# Shaping a minibinder for a PTS sugar transporter subunit IIA

A phenylalanine projects from a loop of the target, PTS sugar transporter subunit IIA from Lactobacillaceae, beside a helix bearing leucines and a methionine. A 72-residue minibinder lays two helices across this site. All complexes here are computer models, so every outcome is predicted rather than measured.

Target sequence: MSNEVLLKDCVLVDLNVSPAEKNAALKEISNQLGNALSVPATQIEEGLLKREEEGTTGFTDGFAIPHTQVPDLKDVRIGVVTFENSIAWESLDGQDIEIAIVLLTPQAEGNQEHLKLLSLLSRKLMNEDFVKEIKENKHNQDALFDLIAEIVNK

Starting binder: MSFYVDPKLSQEVYDEAFELASKYARKAKKKGLSPKEIREKVKKVYYFLVILYEDAKDDPDAREFIRELLNQ

In silico complex, binder last:
């Protein structure tokens, strides 16, 4: 059994964020993932916000790929988050965000593992059928887990 | 100032996206993509490169690594 990058408890469906803005979303995401991963939420939040300051991680088709290294994290982890309402994220195509795929890497891993996984996810998000399937299942934790774990838990 | 990148100001990255999108179309054995479909694919690849290259901007080896990953 390979080391699991995506854990079921890190699939968060229908997150309610108010105001529906990027910083509020990242704070709530960090609280939920910090709890699920037993890592201080502030380490996740500070890293995600710092990365957003360097340039938006809002991609296309309502997807964002926020990512950061996390000091106390021991293994690479992914969060899959859907929102009850779309989130203002200053995305590159101007669309609000429906889904965030969060990539958290240990600080000791360096950039290569981070870039490998980010590149893999980026290529899948270019596939129109995959994007459609994720969106069709955005309220279904089990379906989202199965779809993304098949890609990242190998 | 925001790190938002105007696509027209990043012509080198746009040209890379065009080459990648063209390669992906050939690997999929697709013929007859409309000009609109081609532009949409190039735009998506460009946006990924903008995000990925922001992570690599102070590390030229990382930029080459990203190119290698995206070409496979």
């Amino acid at each position: 059994m390979s080391n699991e990058v995506l854990l079921k408890d890190c699939v968060l469906v229908d997150l309610n964020v108010s105001p529906a803005e990027k910083n509020a979303a990242l704070k709530e995401i960090s609280n939920q993932l910090g709890n699920a991963l037993s890592v201080p939420a502030t380490q996740i939040e500070e890293g995600l916000l710092k990365r957003e300051e360097e340039g938006t991680t809002g991609f296309t088709d309502g997807f964002a790929i926020p990512h950061t290294q996390v000091p106390d994290l021991k293994d690479v982890r992914i969060g899959v988050v859907t929102f009850e309402n779309s989130i203002a994220w200053e995305s590159l195509d101007g669309q609000d965000i429906e889904i965030a795929i969060v990539l958290l890497t240990p600080q000791a891993e360096g950039n290569q593992e981070h870039l490998k996984l980010l590149s893999l996810l980026s290529r899948k998000l270019m596939n129109e059928d995959f994007v459609k399937e994720i969106k069709e299942n955005k309220h279904n934790q089990d379906a989202l887990f199965d779809l993304i774990a098949e890609i990242v838990n190998k | 100032m925001s790190f938002y990148v105007d696509p027209k100001l990043s012509q080198e990255v746009y040209d890379e996206a065009f080459e990648l999108a063209s390669k992906y179309a050939r690997k999929a054995k697709k013929k007859g993509l409309s000009p609109k479909e081609i532009r949409e694919k190039v735009k998506k690849v460009y946006y990924f490169l903008v995000i990925l290259y922001e992570d690599a901007k102070d590390d030229p080896d990382a930029r080459e690594f990203i190119r290698e990953l995206l070409n496979q």

Each candidate is compared with the baseline, the best design so far, and its substitutions carry forward only if it becomes the new baseline. Substituted residues belong to the binder, and the partners they touch belong to the target. Because substitutions come in groups, none can be judged alone.

## The target helix and the neighbouring loops

Q: Binder Leu52 rests on target Leu118, Phe65 on Gln112, Leu115 and Lys116, and Leu69 on Lys116 and Ser119. What follows from Leu52 to Ala, Phe65 to Glu and Leu69 to Ala, plus Tyr4 to Gln off the interface?

A: The modelled interface deteriorates. Glu65 forms a salt bridge with Lys116, but both alanines only graze the target. The lost hydrophobic packing probably outweighs the new charge pair.

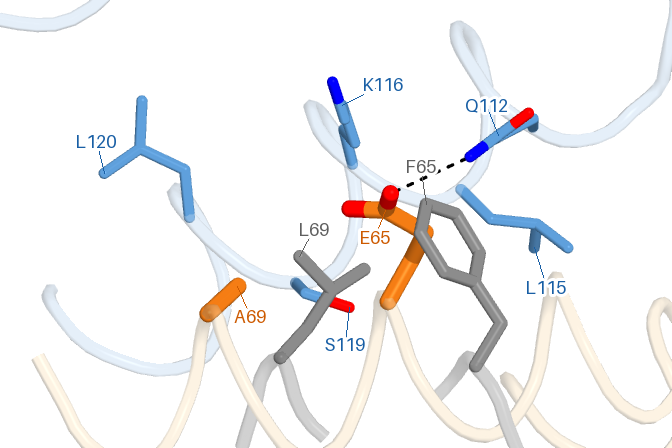
Phe65 to Glu and Leu69 to Ala near target Gln112, Lys116 and Ser119, with old side chains gray, new ones orange and target residues blue. Throughout, dashed lines are the polar contacts of just the one model drawn; only those that persist from model to model count as bonds in the text.

Q: In the binder's second helix, Tyr47 covers target Phe59, Thr60, Leu92 and Asp93, while Glu54 lies against target Arg51 and Glu54. How do Tyr47 to Gly and Glu54 to Asp fare, with the peripheral Phe3 to Leu and Asn71 to His?

A: This candidate comes out behind in the prediction. Asp54 pairs with Arg51, but glycine gives up the ring's packing and its hydrogen bond to the Leu92 backbone, likely the greater loss.

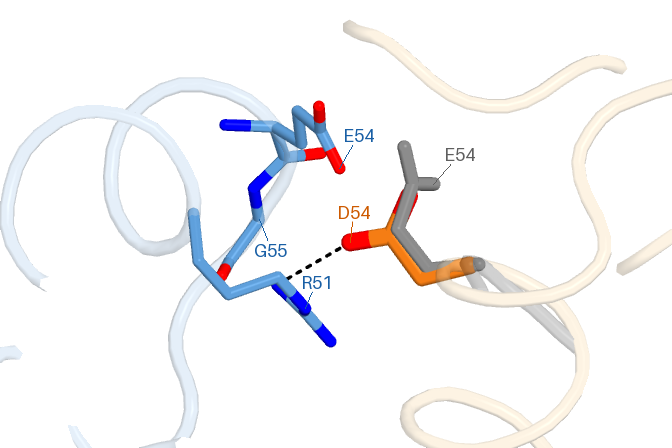
Glu54 to Asp beside target Arg51, Glu54 and Gly55.

Q: In the third helix, Ala62 grazes Leu115, Ile66 packs against it, and Leu69 meets Lys116 and Ser119. What about Ala62 to Gln, Ile66 to Arg, Leu69 to Phe and Tyr4 to Phe?

A: The modelled interface deteriorates sharply, with no reliable placement of the binder. A charged arginine may suit Leu115 poorly.

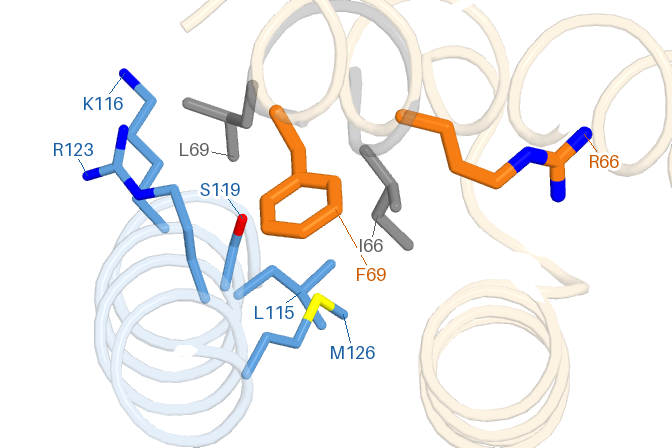
Leu69 to Phe and Ile66 to Arg near target Leu115, Lys116 and Ser119.

Q: Binder Asp55 pairs with target Arg51 and hydrogen-bonds to His67. What happens with Asp55 to Glu, alongside Leu52 to Met, Ala62 to Phe and Leu69 to Asn along the target helix?

A: The prediction puts it behind. Glu55 and Met52 keep their partners, and Phe62 packs against Leu115. Asn69 leaves Lys116 and Ser119 for Arg123, a possible cause.

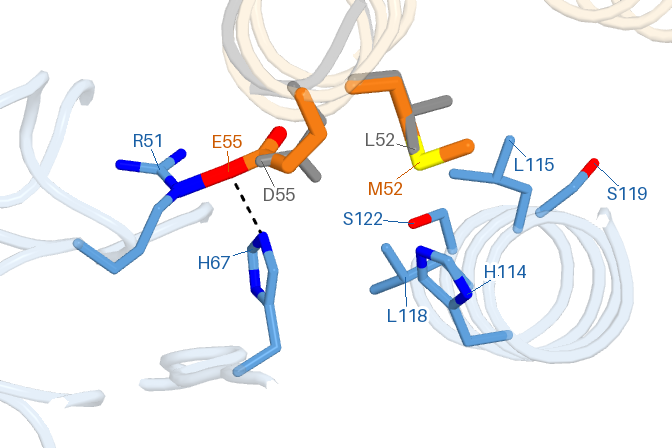
Asp55 to Glu and Leu52 to Met near target Arg51, His67 and Leu118.

## The surface around target Phe59

Q: Binder Ile51 nestles among target Thr57, Phe59, Ile65 and Leu92. What comes of Ile51 to Gln, with Asp55 to Thr by Arg51 and Leu69 to Ser by Ser119?

A: It falls far behind, and the prediction finds no dependable pose. Two hydrophobic side chains and a salt bridge disappear together, which may be too much to lose.

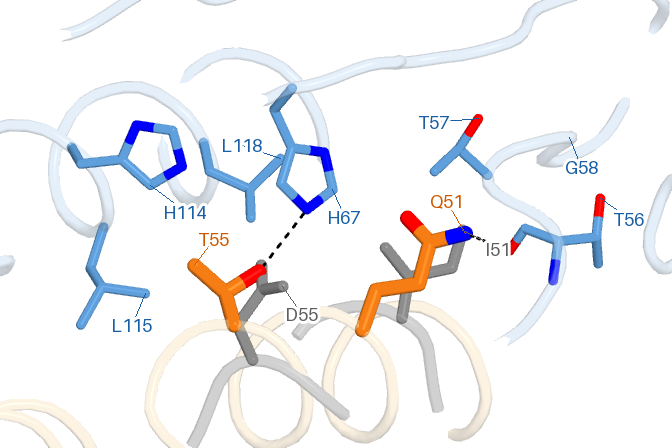
Ile51 to Gln and Asp55 to Thr near target Thr57, His67 and Leu118.

Q: Binder Phe48 spans target Phe59, Ser122, Leu125 and Met126, while Ala62 skims Leu115. What do Phe48 to Ala and Ala62 to Asp bring, with Val5 to Tyr and Tyr53 to Leu away from the target?

A: The modelled interface improves, giving a new baseline. Ala48 touches only Phe59, while Asp62 hydrogen-bonds to Asn111 and Gln112. The binder's opening loop also reaches target Glu53, Gly55 and Thr56. The new bonds may help, and a smaller residue 48 may let the binder settle differently.

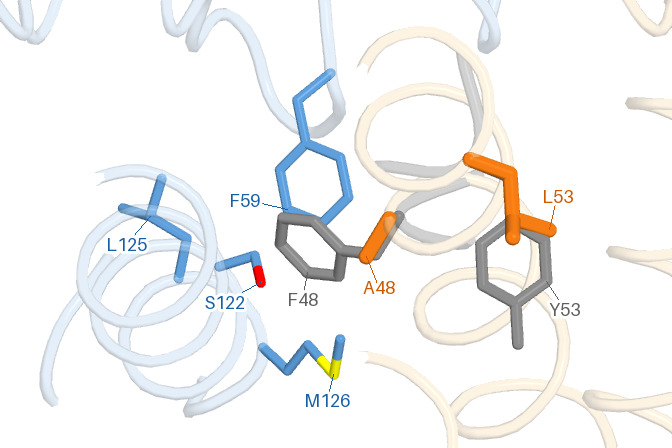
Phe48 to Ala and Tyr53 to Leu, shown with target Phe59, Ser122, Leu125 and Met126.

## The binder's third helix and the polar contacts

Q: Binder Phe65 lies on Gln112, Leu115 and Lys116, Leu70 brushes Arg123, and Asn71 has no steady partner. What is the effect of Phe65 to Leu, Leu70 to Phe and Asn71 to Ser?

A: The candidate comes out ahead in the prediction and becomes the baseline. Leu65 keeps the same partners, and Phe70 lightly touches Ser119, Ser122, Arg123 and Met126. These modest changes do not clearly explain the gain.

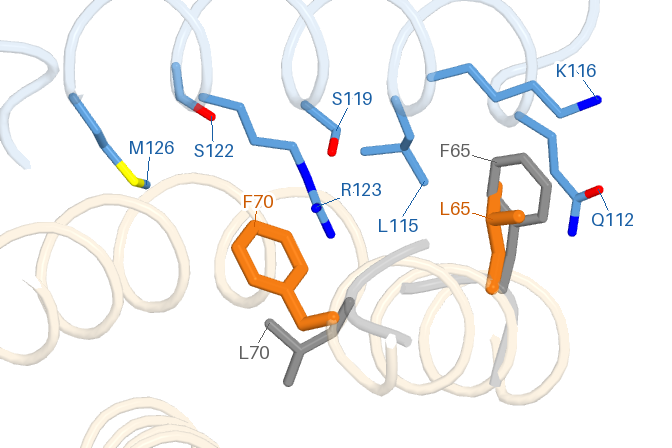
Phe65 to Leu and Leu70 to Phe along target Gln112, Leu115, Lys116 and Arg123.

Q: Binder Glu54 and Asp55 sit by target Arg51, and Asp62 bonds to Asn111. How does the design respond to Glu54 to Lys, Asp55 to Tyr and Asp62 to Ile?

A: The modelled interface deteriorates badly, leaving no trustworthy pose. Removing these acids sacrifices polar bonds, and lysine may repel Arg51.

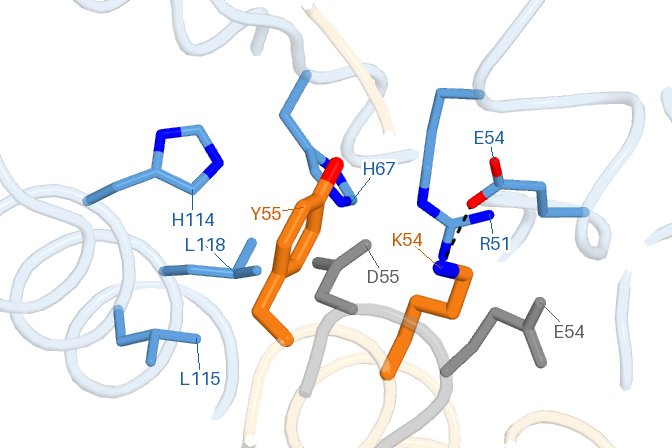
Asp55 to Tyr and Glu54 to Lys near target Arg51, Glu54 and His67.

Q: Binder Ala56 grazes Leu115, Leu65 packs there, Leu69 bonds through its backbone to Arg123, and Phe70 lies nearby. What results from Ala56 to Val, Leu65 to Asn, Leu69 to Tyr and Phe70 to Met?

A: It comes out behind in the prediction. Val56, Tyr69 and Met70 all add contacts, but Asn65 merely brushes Gln112. Hydrophobic cover at position 65 may matter more than those additions.

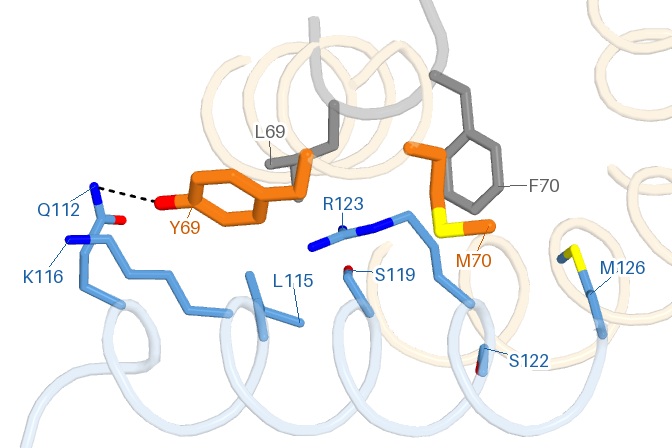
Leu69 to Tyr and Phe70 to Met near target Gln112, Lys116, Ser119 and Arg123.

## The face of the binder's second helix

Q: Binder Val45 meets Met126, Ala48 meets Phe59, and Ala56 just reaches Leu115. Where do Val45 to Glu, Ala48 to Leu and Ala56 to Leu lead?

A: The candidate lands far behind in the prediction, without a credible pose. The leucines may crowd the interface, and glutamate is a poor match for methionine.

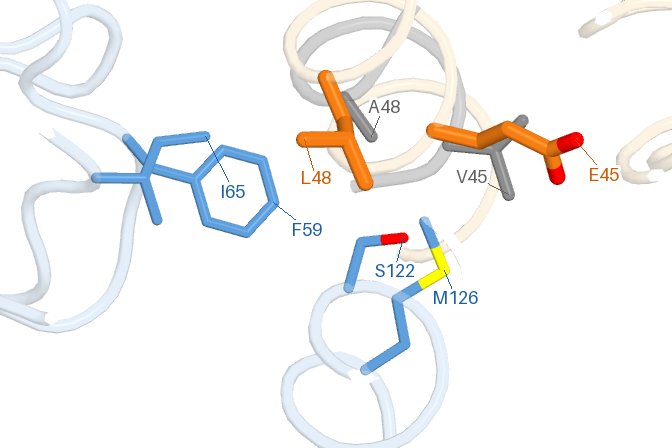
Ala48 to Leu and Val45 to Glu near target Phe59 and Met126.

Q: Binder Lys44 pairs with target Asp61, Leu52 lies on Leu118 and Ser119, and Asp55 and Leu69 hold Arg51 and Arg123 respectively. What about Lys44 to Arg, Leu52 to Asn, Asp55 to Glu and Leu69 to Phe?

A: The modelled interface deteriorates greatly. Arg44 adds a salt bridge to Glu128 and Asn52 bonds to Ser119 and Ser122, but binder positions 51 and 69 lose their backbone hydrogen bonds. Burying a polar amide against Leu118 may also be costly.

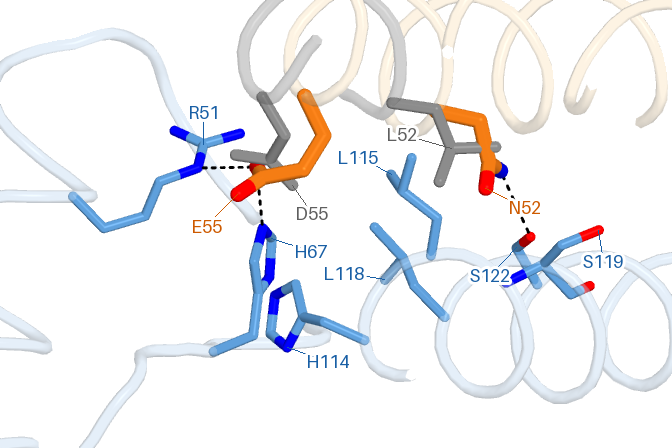
Asp55 to Glu and Leu52 to Asn near target Arg51, His67, Leu118 and Ser122.

Q: Binder Tyr4 now touches Leu92, Ile51 sits against Phe59, and Asp62 bonds to Asn111. How do Tyr4 to Leu, Ile51 to Tyr and Asp62 to Asn perform?

A: The prediction places them far behind and cannot settle on a pose. Tyrosine may be too large for the space isoleucine fills.

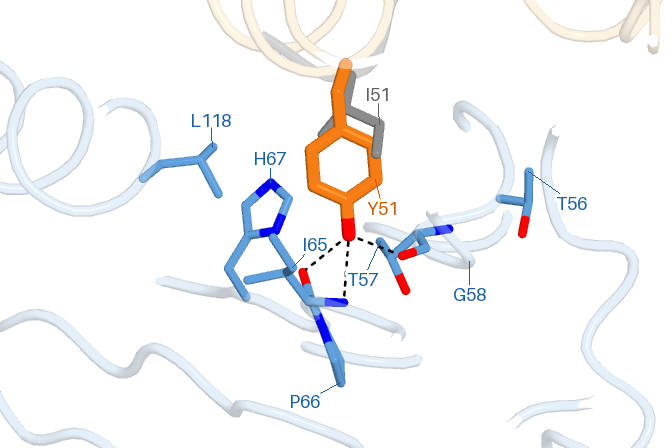
Ile51 to Tyr near target Thr57, Ile65 and His67.

Q: Binder Lys44 pairs with target Asp61, Tyr47 and Ala48 contact Phe59, and Ile66 contacts Leu115. What follows Lys44 to Glu, Tyr47 to Asn, Ala48 to Met and Ile66 to Leu?

A: The modelled interface deteriorates severely, and the binder's position becomes uncertain. Plausible causes are an acid facing Asp61 and the loss of the tyrosine ring.

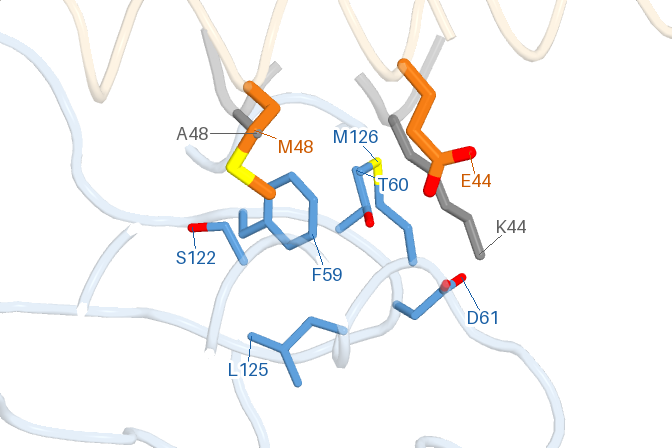
Lys44 to Glu and Ala48 to Met near target Phe59, Asp61 and Met126.

Q: Binder Val45 touches Met126, Leu52 touches Leu118 and Ser119, and Val42 has no steady partner. What do Val42 to Ala, Val45 to Leu and Leu52 to Val do?

A: They come out ahead in the prediction and form the new baseline. Leu45 stays on Met126 and Val52 on Leu118, while binder Ala56 now packs against Leu115 and Phe70 against Ser119. The shorter valine may let the helices sit closer.

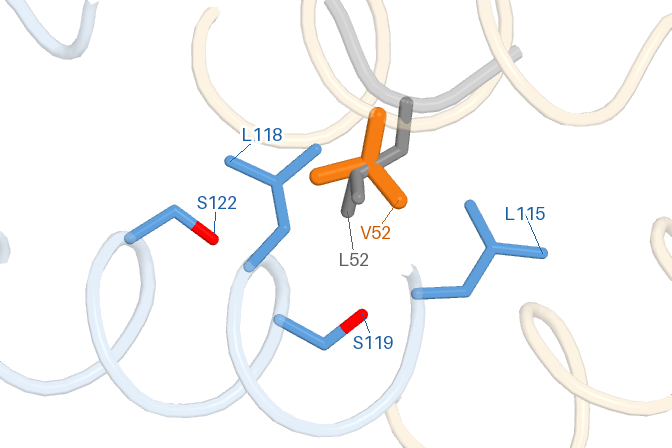
Leu52 to Val beside target Leu115, Leu118 and Ser119.

## The target's Leu92 and Thr56 loops

Q: Binder Tyr4 rests on Leu92 and Asp93, Asp6 bonds to the Thr56 backbone, Ala48 touches Phe59, and Glu54 touches Arg51. How do Tyr4 to Phe, Asp6 to Ser, Ala48 to Phe and Glu54 to Pro compare?

A: The modelled interface deteriorates. Phe48 packs broadly, but the other three positions lose steady contact, and Tyr47 loses its hydrogen bond. Proline may also distort the helix.

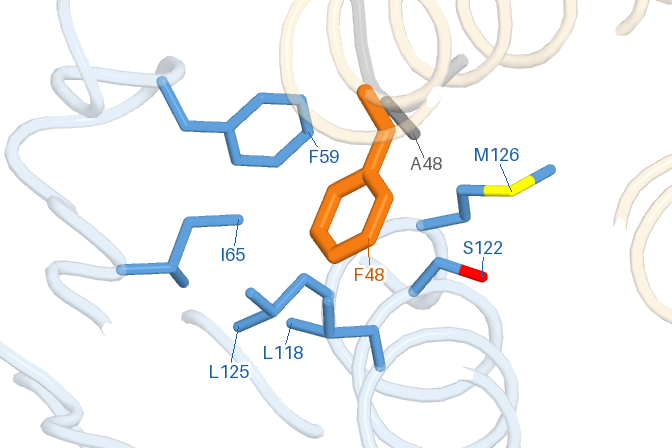
Ala48 to Phe among target Phe59, Ile65, Leu118 and Ser122.

Q: Binder Val50 contacts Leu92, Val52 contacts Leu118, and Asp62 bonds to Asn111 and Gln112. What comes of Val50 to Ile, Val52 to Leu and Asp62 to Gly?

A: In the prediction, this candidate falls behind. Leu52 regains Ser119, but Ile50 leaves Leu92 and Gly62 forfeits the aspartate's hydrogen bonds. Either loss could contribute.

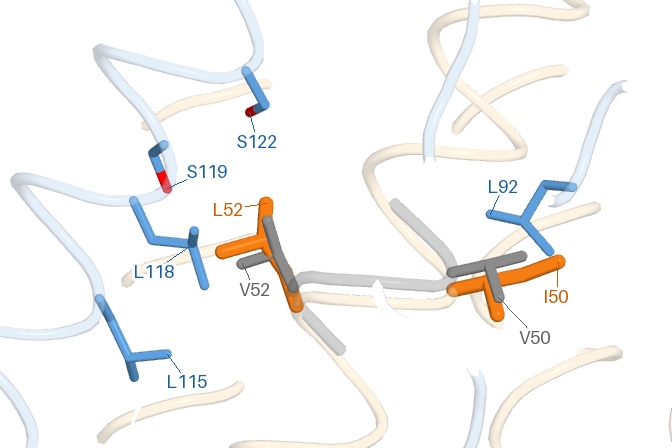
Val52 to Leu and Val50 to Ile near target Leu92, Leu118 and Ser119.

Q: Binder Tyr4 and Ile51 share Leu92, Ile51 also meets Thr57 and Phe59, and Leu69 lies on Lys116 and Ser119. What happens with Tyr4 to Asn, Ile51 to Asn and Leu69 to Ile?

A: The modelled interface deteriorates steeply. Ile69 keeps its partners, but Asn4 hardly reaches Leu92, and Asn51 trades its packing for another hydrogen bond to Arg51. Lost hydrophobic contact is the likely reason.

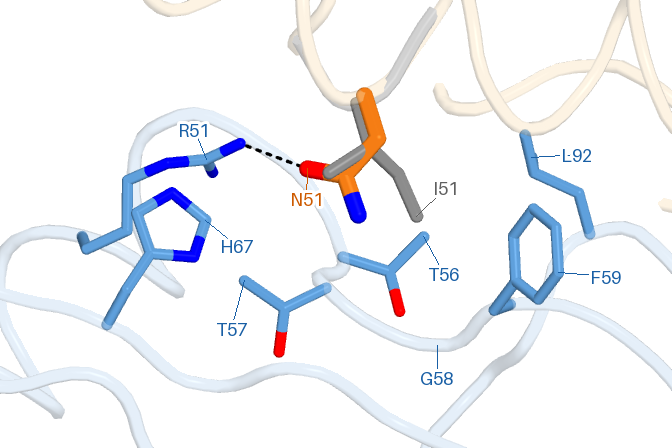
Ile51 to Asn near target Arg51, Thr57, Phe59 and Leu92.

## What the target asks of a binder

The best design is the baseline that gained Ala42, Leu45 and Val52. It comes out far ahead of the start in the prediction, with a confidently modelled interface.

Final binder: MSFYYDPKLSQEVYDEAFELASKYARKAKKKGLSPKEIREKAKKLYYALVIVLEDAKDDPDDRELIRELFSQ

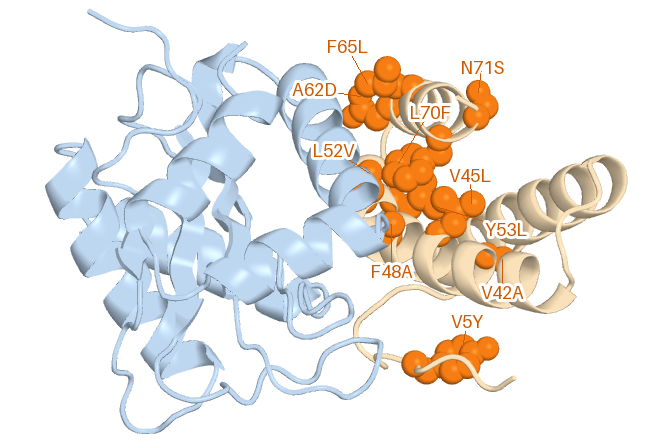
The final complex, with the target pale blue, the binder pale orange and side chains that differ from the start as orange spheres.

The predictions favor a closely fitted hydrophobic centre. Binder Tyr47 and Ile51 cover target Phe59 and Leu92, with a small alanine beside them at 48. Along the target helix, Leu45 meets Met126, Val52 meets Leu118, Ala56 and Ile66 meet Leu115, Leu65 and Leu69 meet Lys116, and Phe70 meets Arg123.

Around that centre, they favor matched polar partners: binder Lys44 for target Asp61, Asp55 for Arg51 and His67, and Asp62 for Asn111 and Gln112.

Although no substitution is tested alone, the pattern argues against polar or bulky replacements for Ile51, stripping the Tyr47 ring, enlarging Ala48, replacing Leu69 or either of those aspartates, and trading hydrophobic packing for extra polar bonds.